User: The target is the phosphohistidine phosphatase SixA from an Elusimicrobiota bacterium, possibly one domain of it. The binder is a 78-residue minibinder. What does the site look like?
Target sequence: MEVAIFRHGHSLSVSESGAAVDFDRILSERGMDEVKKSAINLKNEEFLPKIIFSSPIKRAVETAKIIGDILDIKDVVITDVLKPSNDINKIIDLIKSEDHNTVVVSHIPFVDDLLYGLSGTRFSFTTGSYVRVSINGEKDVKIVSKYTP
Starting binder sequence: SEEEKKLLKEVIKEFNKLGEELEEVADKGGDKERATKIFQQLDYYKRLLKTFPDSKIIELNLETYEWFKRYYEYYMAR

The predicted pose of the binder on its target:
């Protein structure tokens, strides 16, 4: 099975978003375009996820919705375990419990820590970028592709 | 008071501006001295937020400080 690990797209500032807290920042036009390009590239790679997991933070949810729209995936699941943290074990367990391909949308440093925990490899996640990882048992983990929009 | 509310709004604005600047510096890479100076200022504003009467908006912004701190530590370790 495979997982595509996404960093959310570029976002407006708190002020530009009309917000009072970081959680309420929204994607910029650049961020929406970044995510669109990445989702189209992922679709062209013929990656077929069944479910998208997203951080509950607004910019991640918006990123997940764009990916879902482009890949025609209706099952977008919001989970607190994808908030910025150093504890990747819960999301690794969730990914491995799925018999299907998944998308995960989160933040720096969490997405790089997750990639490292799965594969032993690091990647410089810019906004909207993704890494595809193939997992065929504990010792058979491979990087399938990387994309920077 | 009205004066305290106005001051709190300005403190929150500066706090978030610093967090956003830290993210920008870390994303560009290569300027660890600037990141350190920004984080020192961010920490000052975090402590200043704690001097105001408790409220939900303060609690939420203090939570985002922990995220900015994790991002800073990640960047500095690389």
């Amino acid at each position: 099975m495979e997982v595509a690990i996404f960093r959310h797209g570029h976002s407006l500032s708190v002020s530009e978003s009309g917000a009072a807290v970081d959680f309420d920042r929204i994607l910029s036009e650049r961020g929406m375009d970044e995510v669109k390009k990445s989702a189209i590239n992922l679709k062209n790679e013929e990656f077929l996820p069944k479910i998208i997991f997203s951080s509950p933070i607004k910019r991640a949810v918006e990123t997940a919705k764009i990916i879902g729209d482009i890949l025609d995936i209706k099952d977008v699941v919001i989970t607190d375990v994808l908030k910025p943290s150093n504890d990747i074990n819960k999301i690794i367990d969730l990914i491995k419990s799925e018999d299907h391909n998944t998308v995960v949308v989160s933040h720096i440093p969490f997405v790089d820590d997750l990639l490292y925990g799965l594969s032993g490899t690091r990647f410089s996640f810019t906004t909207g970028s993704y890494v595809r990882v193939s997992i065929n048992g504990e010792k058979d983990v491979k990087i399938v592709s990387k994309y920077t929009p | 008071s009205e004066e305290e509310k106005k001051l709190l709004k300005e403190v929150i604005k500066e706090f978030n501006k610093l967090g956003e600047e830290l993210e920008e510096v870390a994303d560009k890479g290569g300027d660890k001295e600037r990141a350190t100076k920004i984080f020192q200022q961010l920490d000052y504003y975090k402590r200043l937020l704690k001097t105001f009467p408790d409220s939900k908006i303060i609690e939420l912004n203090l939570e985002t400080y922990e995220w900015f701190k994790r991002y800073y530590e990640y960047y500095m370790a690389r």

Expert: SixA enzymes remove phosphate from histidines on other proteins. The modelled site is built mostly from the target's loops: S13, A20 to F23 with R25, K83 to D87, and H107 with I108. V14, P109 and D112 add helical surface, and R7 sits on a strand. It mixes greasy patches with charges of both signs. The binder covers it with helix 1 (N16, E20, E23, D27) and helix 3 (I57 through Y74). Structures and binding effects alike are computed here, not measured, so whether any design really binds is unknown.

User: The first variant carries E63W and T64L, both on helix 3. E63 rests against the target's F23 and forms a salt bridge with its K83, while T64 touches the target's D22 and F23. What happens?

Expert: This variant is predicted to bind more weakly than the starting design, which stays the incumbent. W63 covers the target's F23, K83 and P84, and L64 keeps T64's contacts, but the salt bridge to K83 is gone. That lost charge pairing may be the cost, though the two mutations can't be separated.

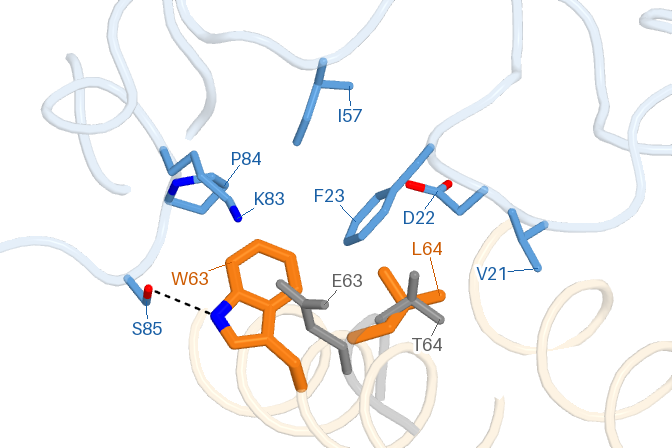
E63W and T64L near the target's D22, F23, K83 and P84, with old side chains in gray, new ones in orange and the target's residues in blue. Here and below, any dashes link polar atoms that lie close in one sampled model; a bond that most other predictions lack is treated as absent in the text.

User: Next is Y74I, near the end of helix 3. Y74 packs against the target's I108, P109 and D112, and also hydrogen-bonds to D112.

Expert: The predicted effect is strongly negative, and the incumbent stays. The model can't place I74 with confidence, so no new contact can be claimed. Isoleucine has neither an aromatic ring nor a hydroxyl, which probably matters where greasy residues sit beside an acid.

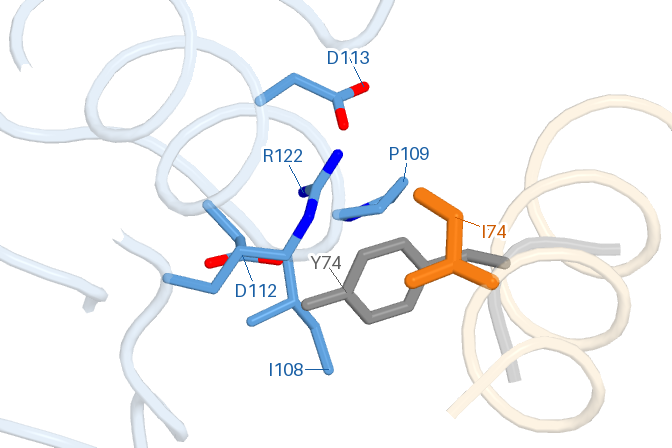
Y74I beside the target's I108, P109 and D112.

User: What about N61H together with E63F? N61 only grazes the target's A20 and V21, and E63 has the F23 packing and K83 salt bridge described before.

Expert: Together they are predicted to bind more weakly. H61 now packs against the target's V21, and F63 still covers F23 but can't pair with K83. Losing that charge is again a plausible reason, with the share of each mutation unknown.

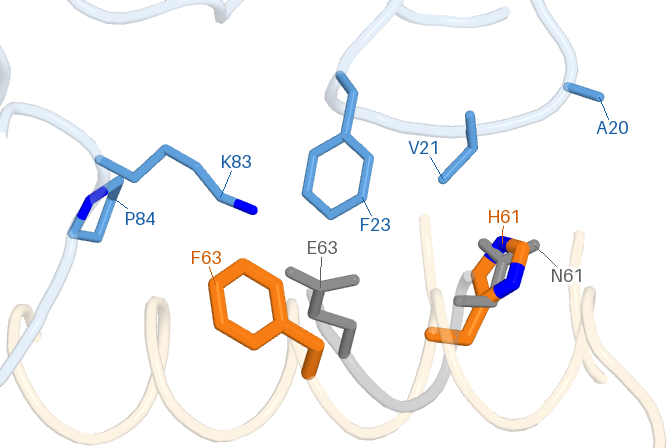
N61H and E63F near the target's V21, F23 and K83.

User: Now I57Y, at the start of helix 3, where the binder's I57 packs on the target's A20.

Expert: The incumbent holds, since this variant is predicted to bind more weakly. Y57 has no reliably modelled position against the target. The larger, more polar side chain may not settle well here, but the contacts alone don't explain the result.

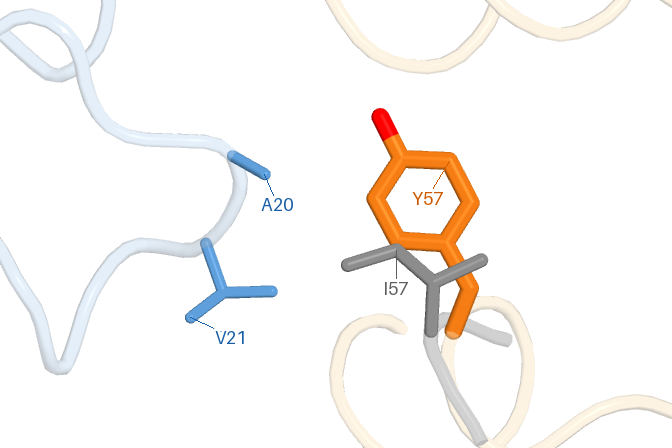
I57Y beside the target's A20 and V21.

User: The next variant pairs E23D on helix 1 with L60I on helix 3. E23 bridges to the target's R25 but sits near the like-charged D22; L60 packs on the target's F23.

Expert: The predicted effect is negative. Neither new side chain is placed with confidence. Aspartate keeps the charge but is shorter, so it may reach R25 less well; how much L60I contributes can't be told.

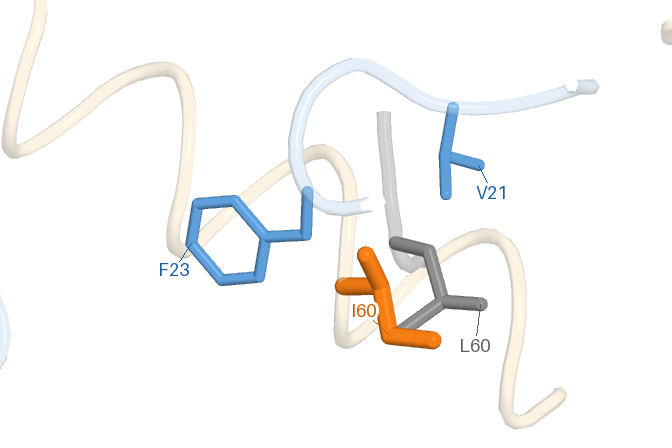
L60I beside the target's V21 and F23.

User: E63D is a gentler change: the acid stays but loses length. E63 still touches F23 and bridges to K83 on the target.

Expert: Even so, it is predicted to bind more weakly, and the starting design remains the incumbent. D63 keeps the F23 contact but loses the salt bridge, probably because it is shorter. Nearby, L60 also lets go of F23.

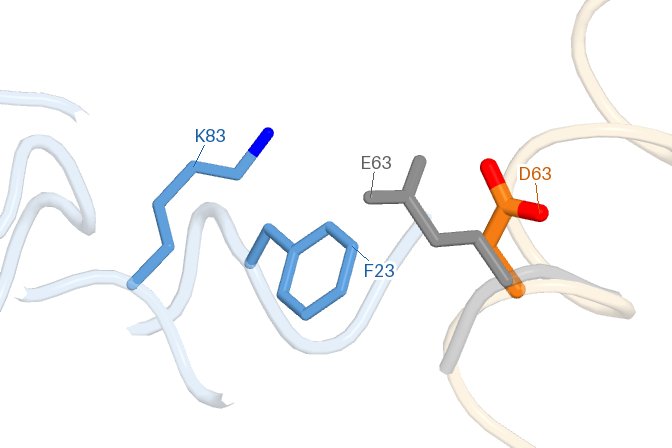
E63D beside the target's F23 and K83.

User: Then N61S, at the position that only grazes the target's A20 and V21.

Expert: This one is predicted to bind more tightly, so N61S is carried forward in the new incumbent. S61 itself merely brushes V21. Around it, the binder's I57 shifts from A20 to V21, N16 hydrogen-bonds to the backbone of A20, and E63 gains a hydrogen bond to S85. A smaller side chain may let its neighbours sit better.

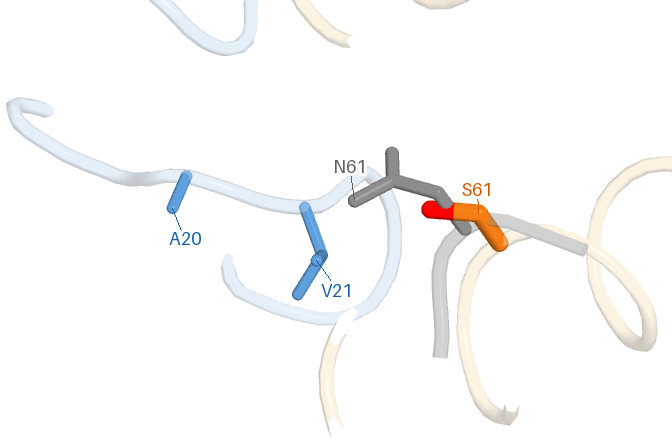
N61S beside the target's A20 and V21.

User: On top of N61S comes F68N. F68 lies at the margin of helix 3's contact face, just reaching the target's D22.

Expert: The predicted effect is positive, and the incumbent now carries N61S and F68N. N68 makes no steady contact. Elsewhere the changes are mixed: E23 gains a salt bridge with the target's R7, while E63 and R70 each lose a hydrogen bond. Perhaps a polar side chain simply suits this edge better than a greasy ring.

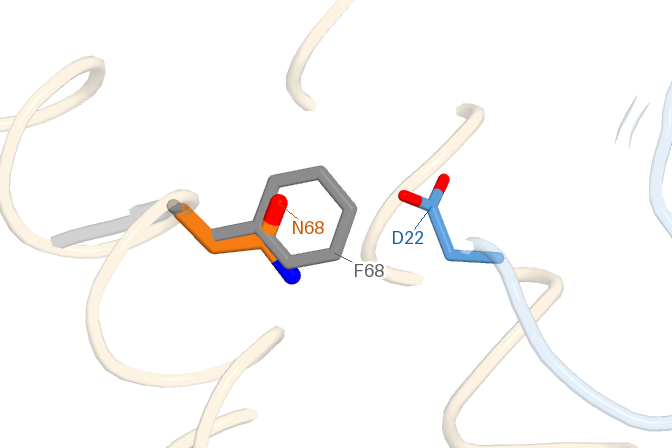
F68N near the target's D22.

User: Back on helix 1, the variant is E20N with E23M. E20 packs on the target's S13 and hydrogen-bonds to the backbone of V14; E23 now bridges to both R7 and R25.

Expert: It is predicted to bind far more weakly. N20 still touches S13 but loses the hydrogen bond, and M23 has no steady contact. Removing two negative charges near two arginines is the likely problem, although the pair doesn't show which loss weighs more.

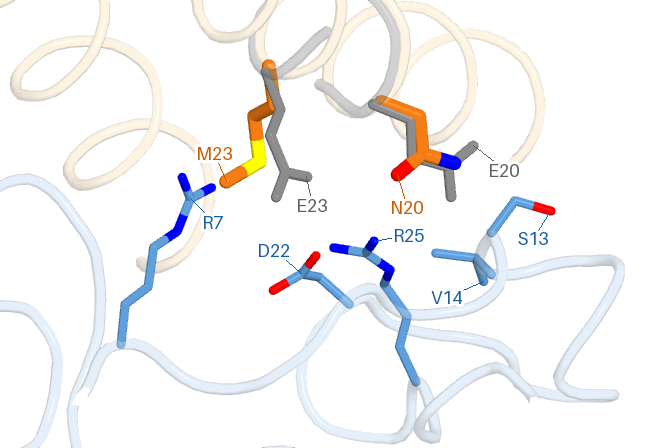
E20N and E23M near the target's R7, S13, V14 and R25.

User: G29K lies in a loop, where G29 has no steady contact with the target.

Expert: The prediction barely moves, so the incumbent is kept. K29 only comes near the target's S124. Being at the rim, it probably has little to gain or lose.

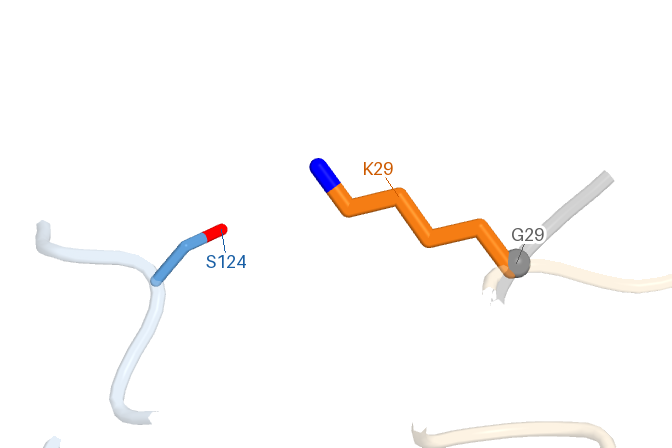
G29K near the target's S124.

User: N16Q adds length on helix 1. N16 packs on the target's V14 and hydrogen-bonds to the backbone of A20.

Expert: The variant is predicted to bind more weakly. Q16 reproduces both contacts, so they don't explain the drop. E23 does lose its bridge to the target's R7, and the longer side chain may fit less comfortably.

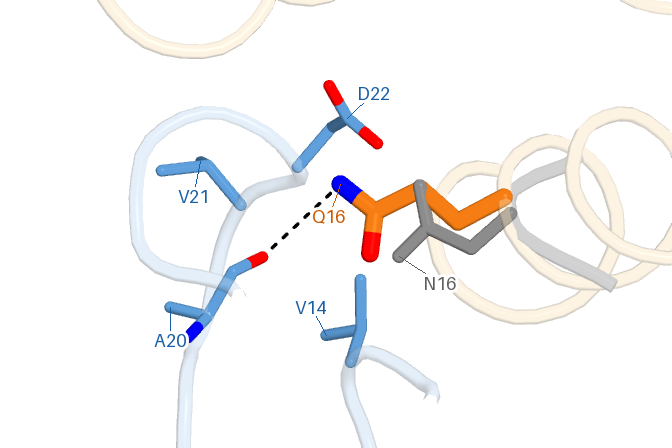
N16Q beside the target's V14 and A20.

User: Now E66I on helix 3, where E66 makes no steady contact.

Expert: It is predicted to bind more tightly, and E66I joins N61S and F68N in the incumbent. I66 packs on the target's S85, and E63 regains its hydrogen bond to that same serine. Swapping an unpaired charge for a greasy side chain that can pack is a reasonable explanation.

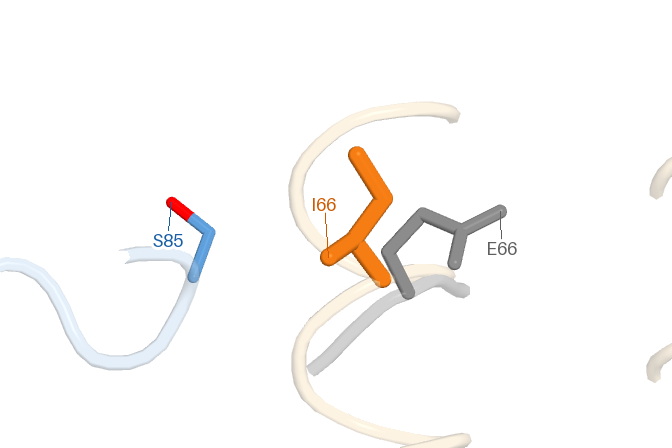
E66I beside the target's S85.

User: T64D and Y74R come together. T64 packs on the target's D22, and Y74 holds I108, P109 and D112, with its hydrogen bond to D112.

Expert: The predicted effect is strongly negative. R74 keeps P109 and gains a salt bridge with the target's D113, but loses I108 and D112. D64 places a negative charge near D22, which likely repels it. The losses can't be divided between the mutations, though Y74I alone also fared very badly.

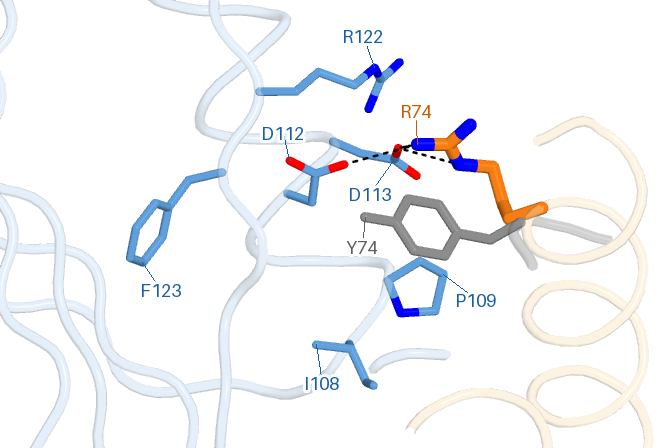
Y74R beside the target's I108, P109, D112 and D113.

User: Y71M is one turn earlier, where Y71 packs on the target's I108 and P109.

Expert: That variant is predicted to bind more weakly, leaving the incumbent in place. M71 keeps I108 but loses P109, and neighbouring Y74 loses I108. An aromatic ring probably covers this greasy patch better than a flexible chain.

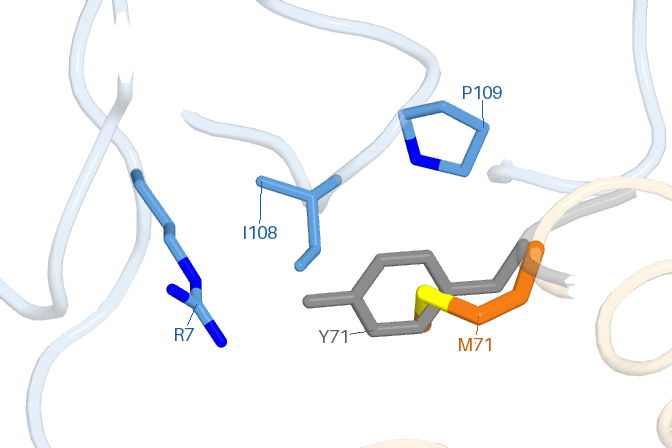
Y71M beside the target's I108 and P109.

User: What of E23V with Y74L? E23 bridges to the target's R7 and R25, and Y74 has its usual contacts with I108, P109 and D112.

Expert: The pair is predicted to bind far more weakly. V23 touches I108 but can't pair with the arginines, and L74 retains only P109. R70 also swings from S85 to P109 and D113. Lost charge and lost aromatic character both fit, with no way to apportion them.

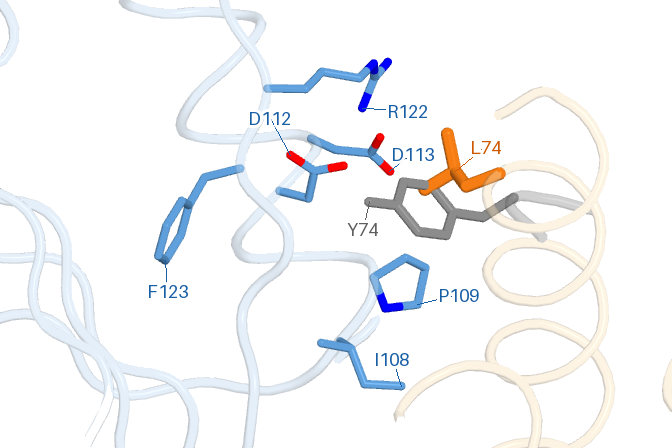
Y74L beside the target's I108, P109 and D112.

User: R70K keeps the positive charge. R70 packs on the target's S85 and N86 and hydrogen-bonds to the backbone of both.

Expert: There is essentially no predicted change, and the incumbent stays. K70 packs on S85 and P109 but makes neither hydrogen bond. Retaining the charge may offset what is lost.

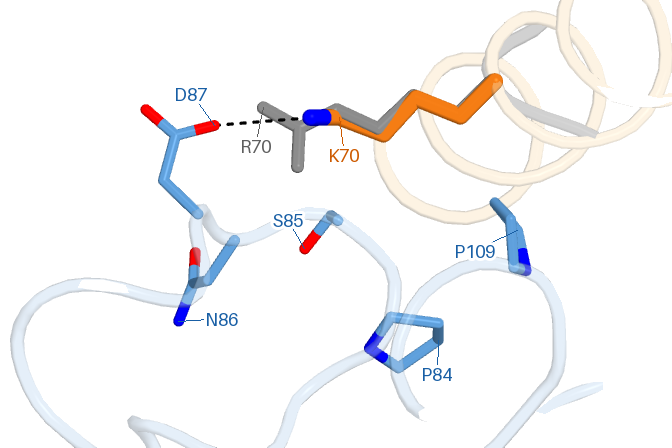
R70K beside the target's S85, N86 and P109.

User: And R70E, which reverses that charge at the same contacts?

Expert: Here the variant is predicted to bind more weakly. E70 still packs on S85 and hydrogen-bonds to it, but loses N86; I66 and E63 also lose their S85 contacts. Since lysine is tolerated, the change of sign is the likelier fault.

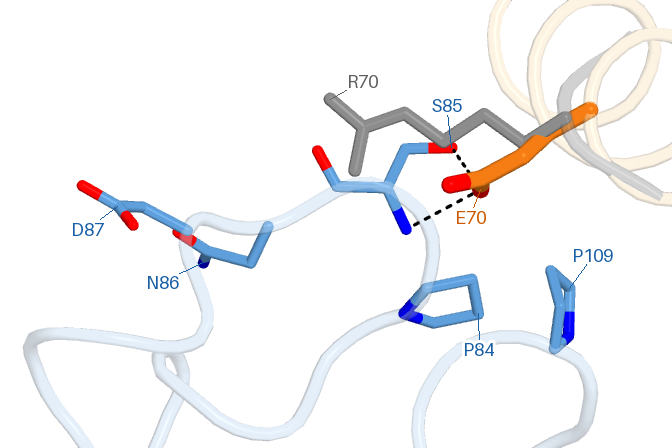
R70E beside the target's S85 and N86.

User: I57Y and E63D now come together on the incumbent with N61S, F68N and E66I. The binder's I57 packs on the target's V21; E63 packs on K83, bridges to it and hydrogen-bonds to S85.

Expert: This variant is predicted to bind more tightly and becomes the incumbent. Y57 packs on both A20 and V21, and D63 keeps the K83 bridge and the S85 hydrogen bond. Each mutation alone looked worse on the starting design, so the altered surroundings, or the pairing, may matter; the predictions don't say which.

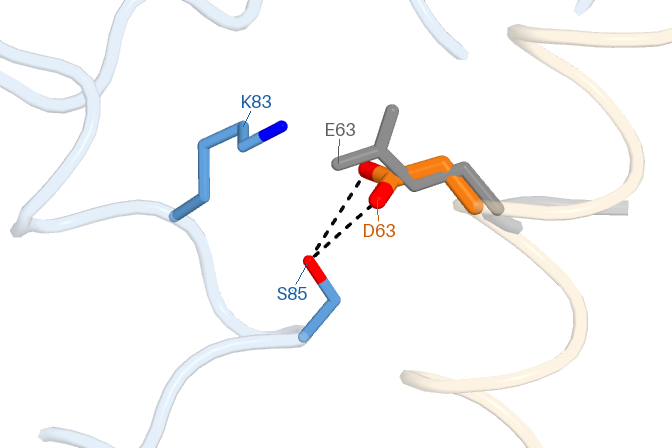
E63D beside the target's K83 and S85.

User: Where does the design end up?

Expert: The last incumbent is the overall best, with a confidently modelled interface and far tighter predicted binding than the start. It carries I57Y, N61S, E63D, E66I and F68N.
Final binder sequence: SEEEKKLLKEVIKEFNKLGEELEEVADKGGDKERATKIFQQLDYYKRLLKTFPDSKYIELSLDTYIWNKRYYEYYMAR

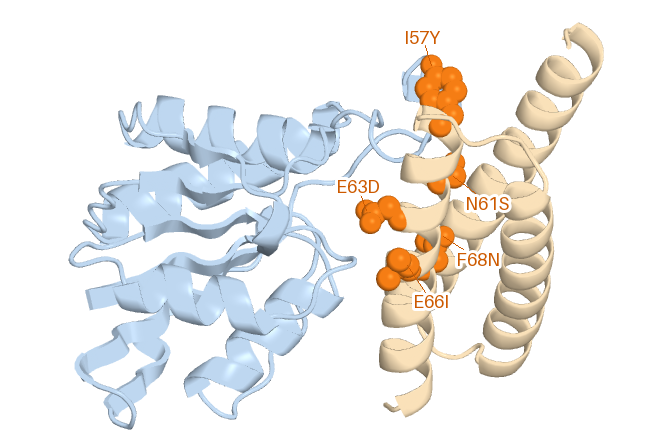
The whole final complex, with the target in pale blue, the binder in pale orange and the side chains that differ from the start as orange spheres.

User: So what does this target want from a binder?

Expert: The predictions favor aromatic side chains at the end of helix 3. Y74, against the target's I108, P109 and D112, is the clearest case: isoleucine alone is very costly, and arginine and leucine fail in pairs. Y71 is better than methionine on I108 and P109. W67 sits between them on P84, but is never varied.

Position 63 wants an acid that reaches the target's K83. Aspartate serves only where the model keeps that bridge, and tryptophan and phenylalanine lose it, though each was tried with a partner. Position 70 favors a positive charge, and position 66 a greasy side chain against S85.

On helix 1, acids at 20 and 23 suit the V14 backbone and the target's R7 and R25, but E20 and E23 are changed only in pairs, so their separate weights stay open. D27, which bridges to R7, is untested. N16 is preferred to the longer glutamine.

Small serine at 61 and polar asparagine at 68 help at the margins, while 57 depends on its surroundings: tyrosine is favored only alongside the later changes. What to avoid is giving up the ring at 74, stripping the acids that face the target's arginines and K83, or putting a negative charge at 70. Extra negative charge beside D22 also looks unwise, though that was tried only together with a change at 74.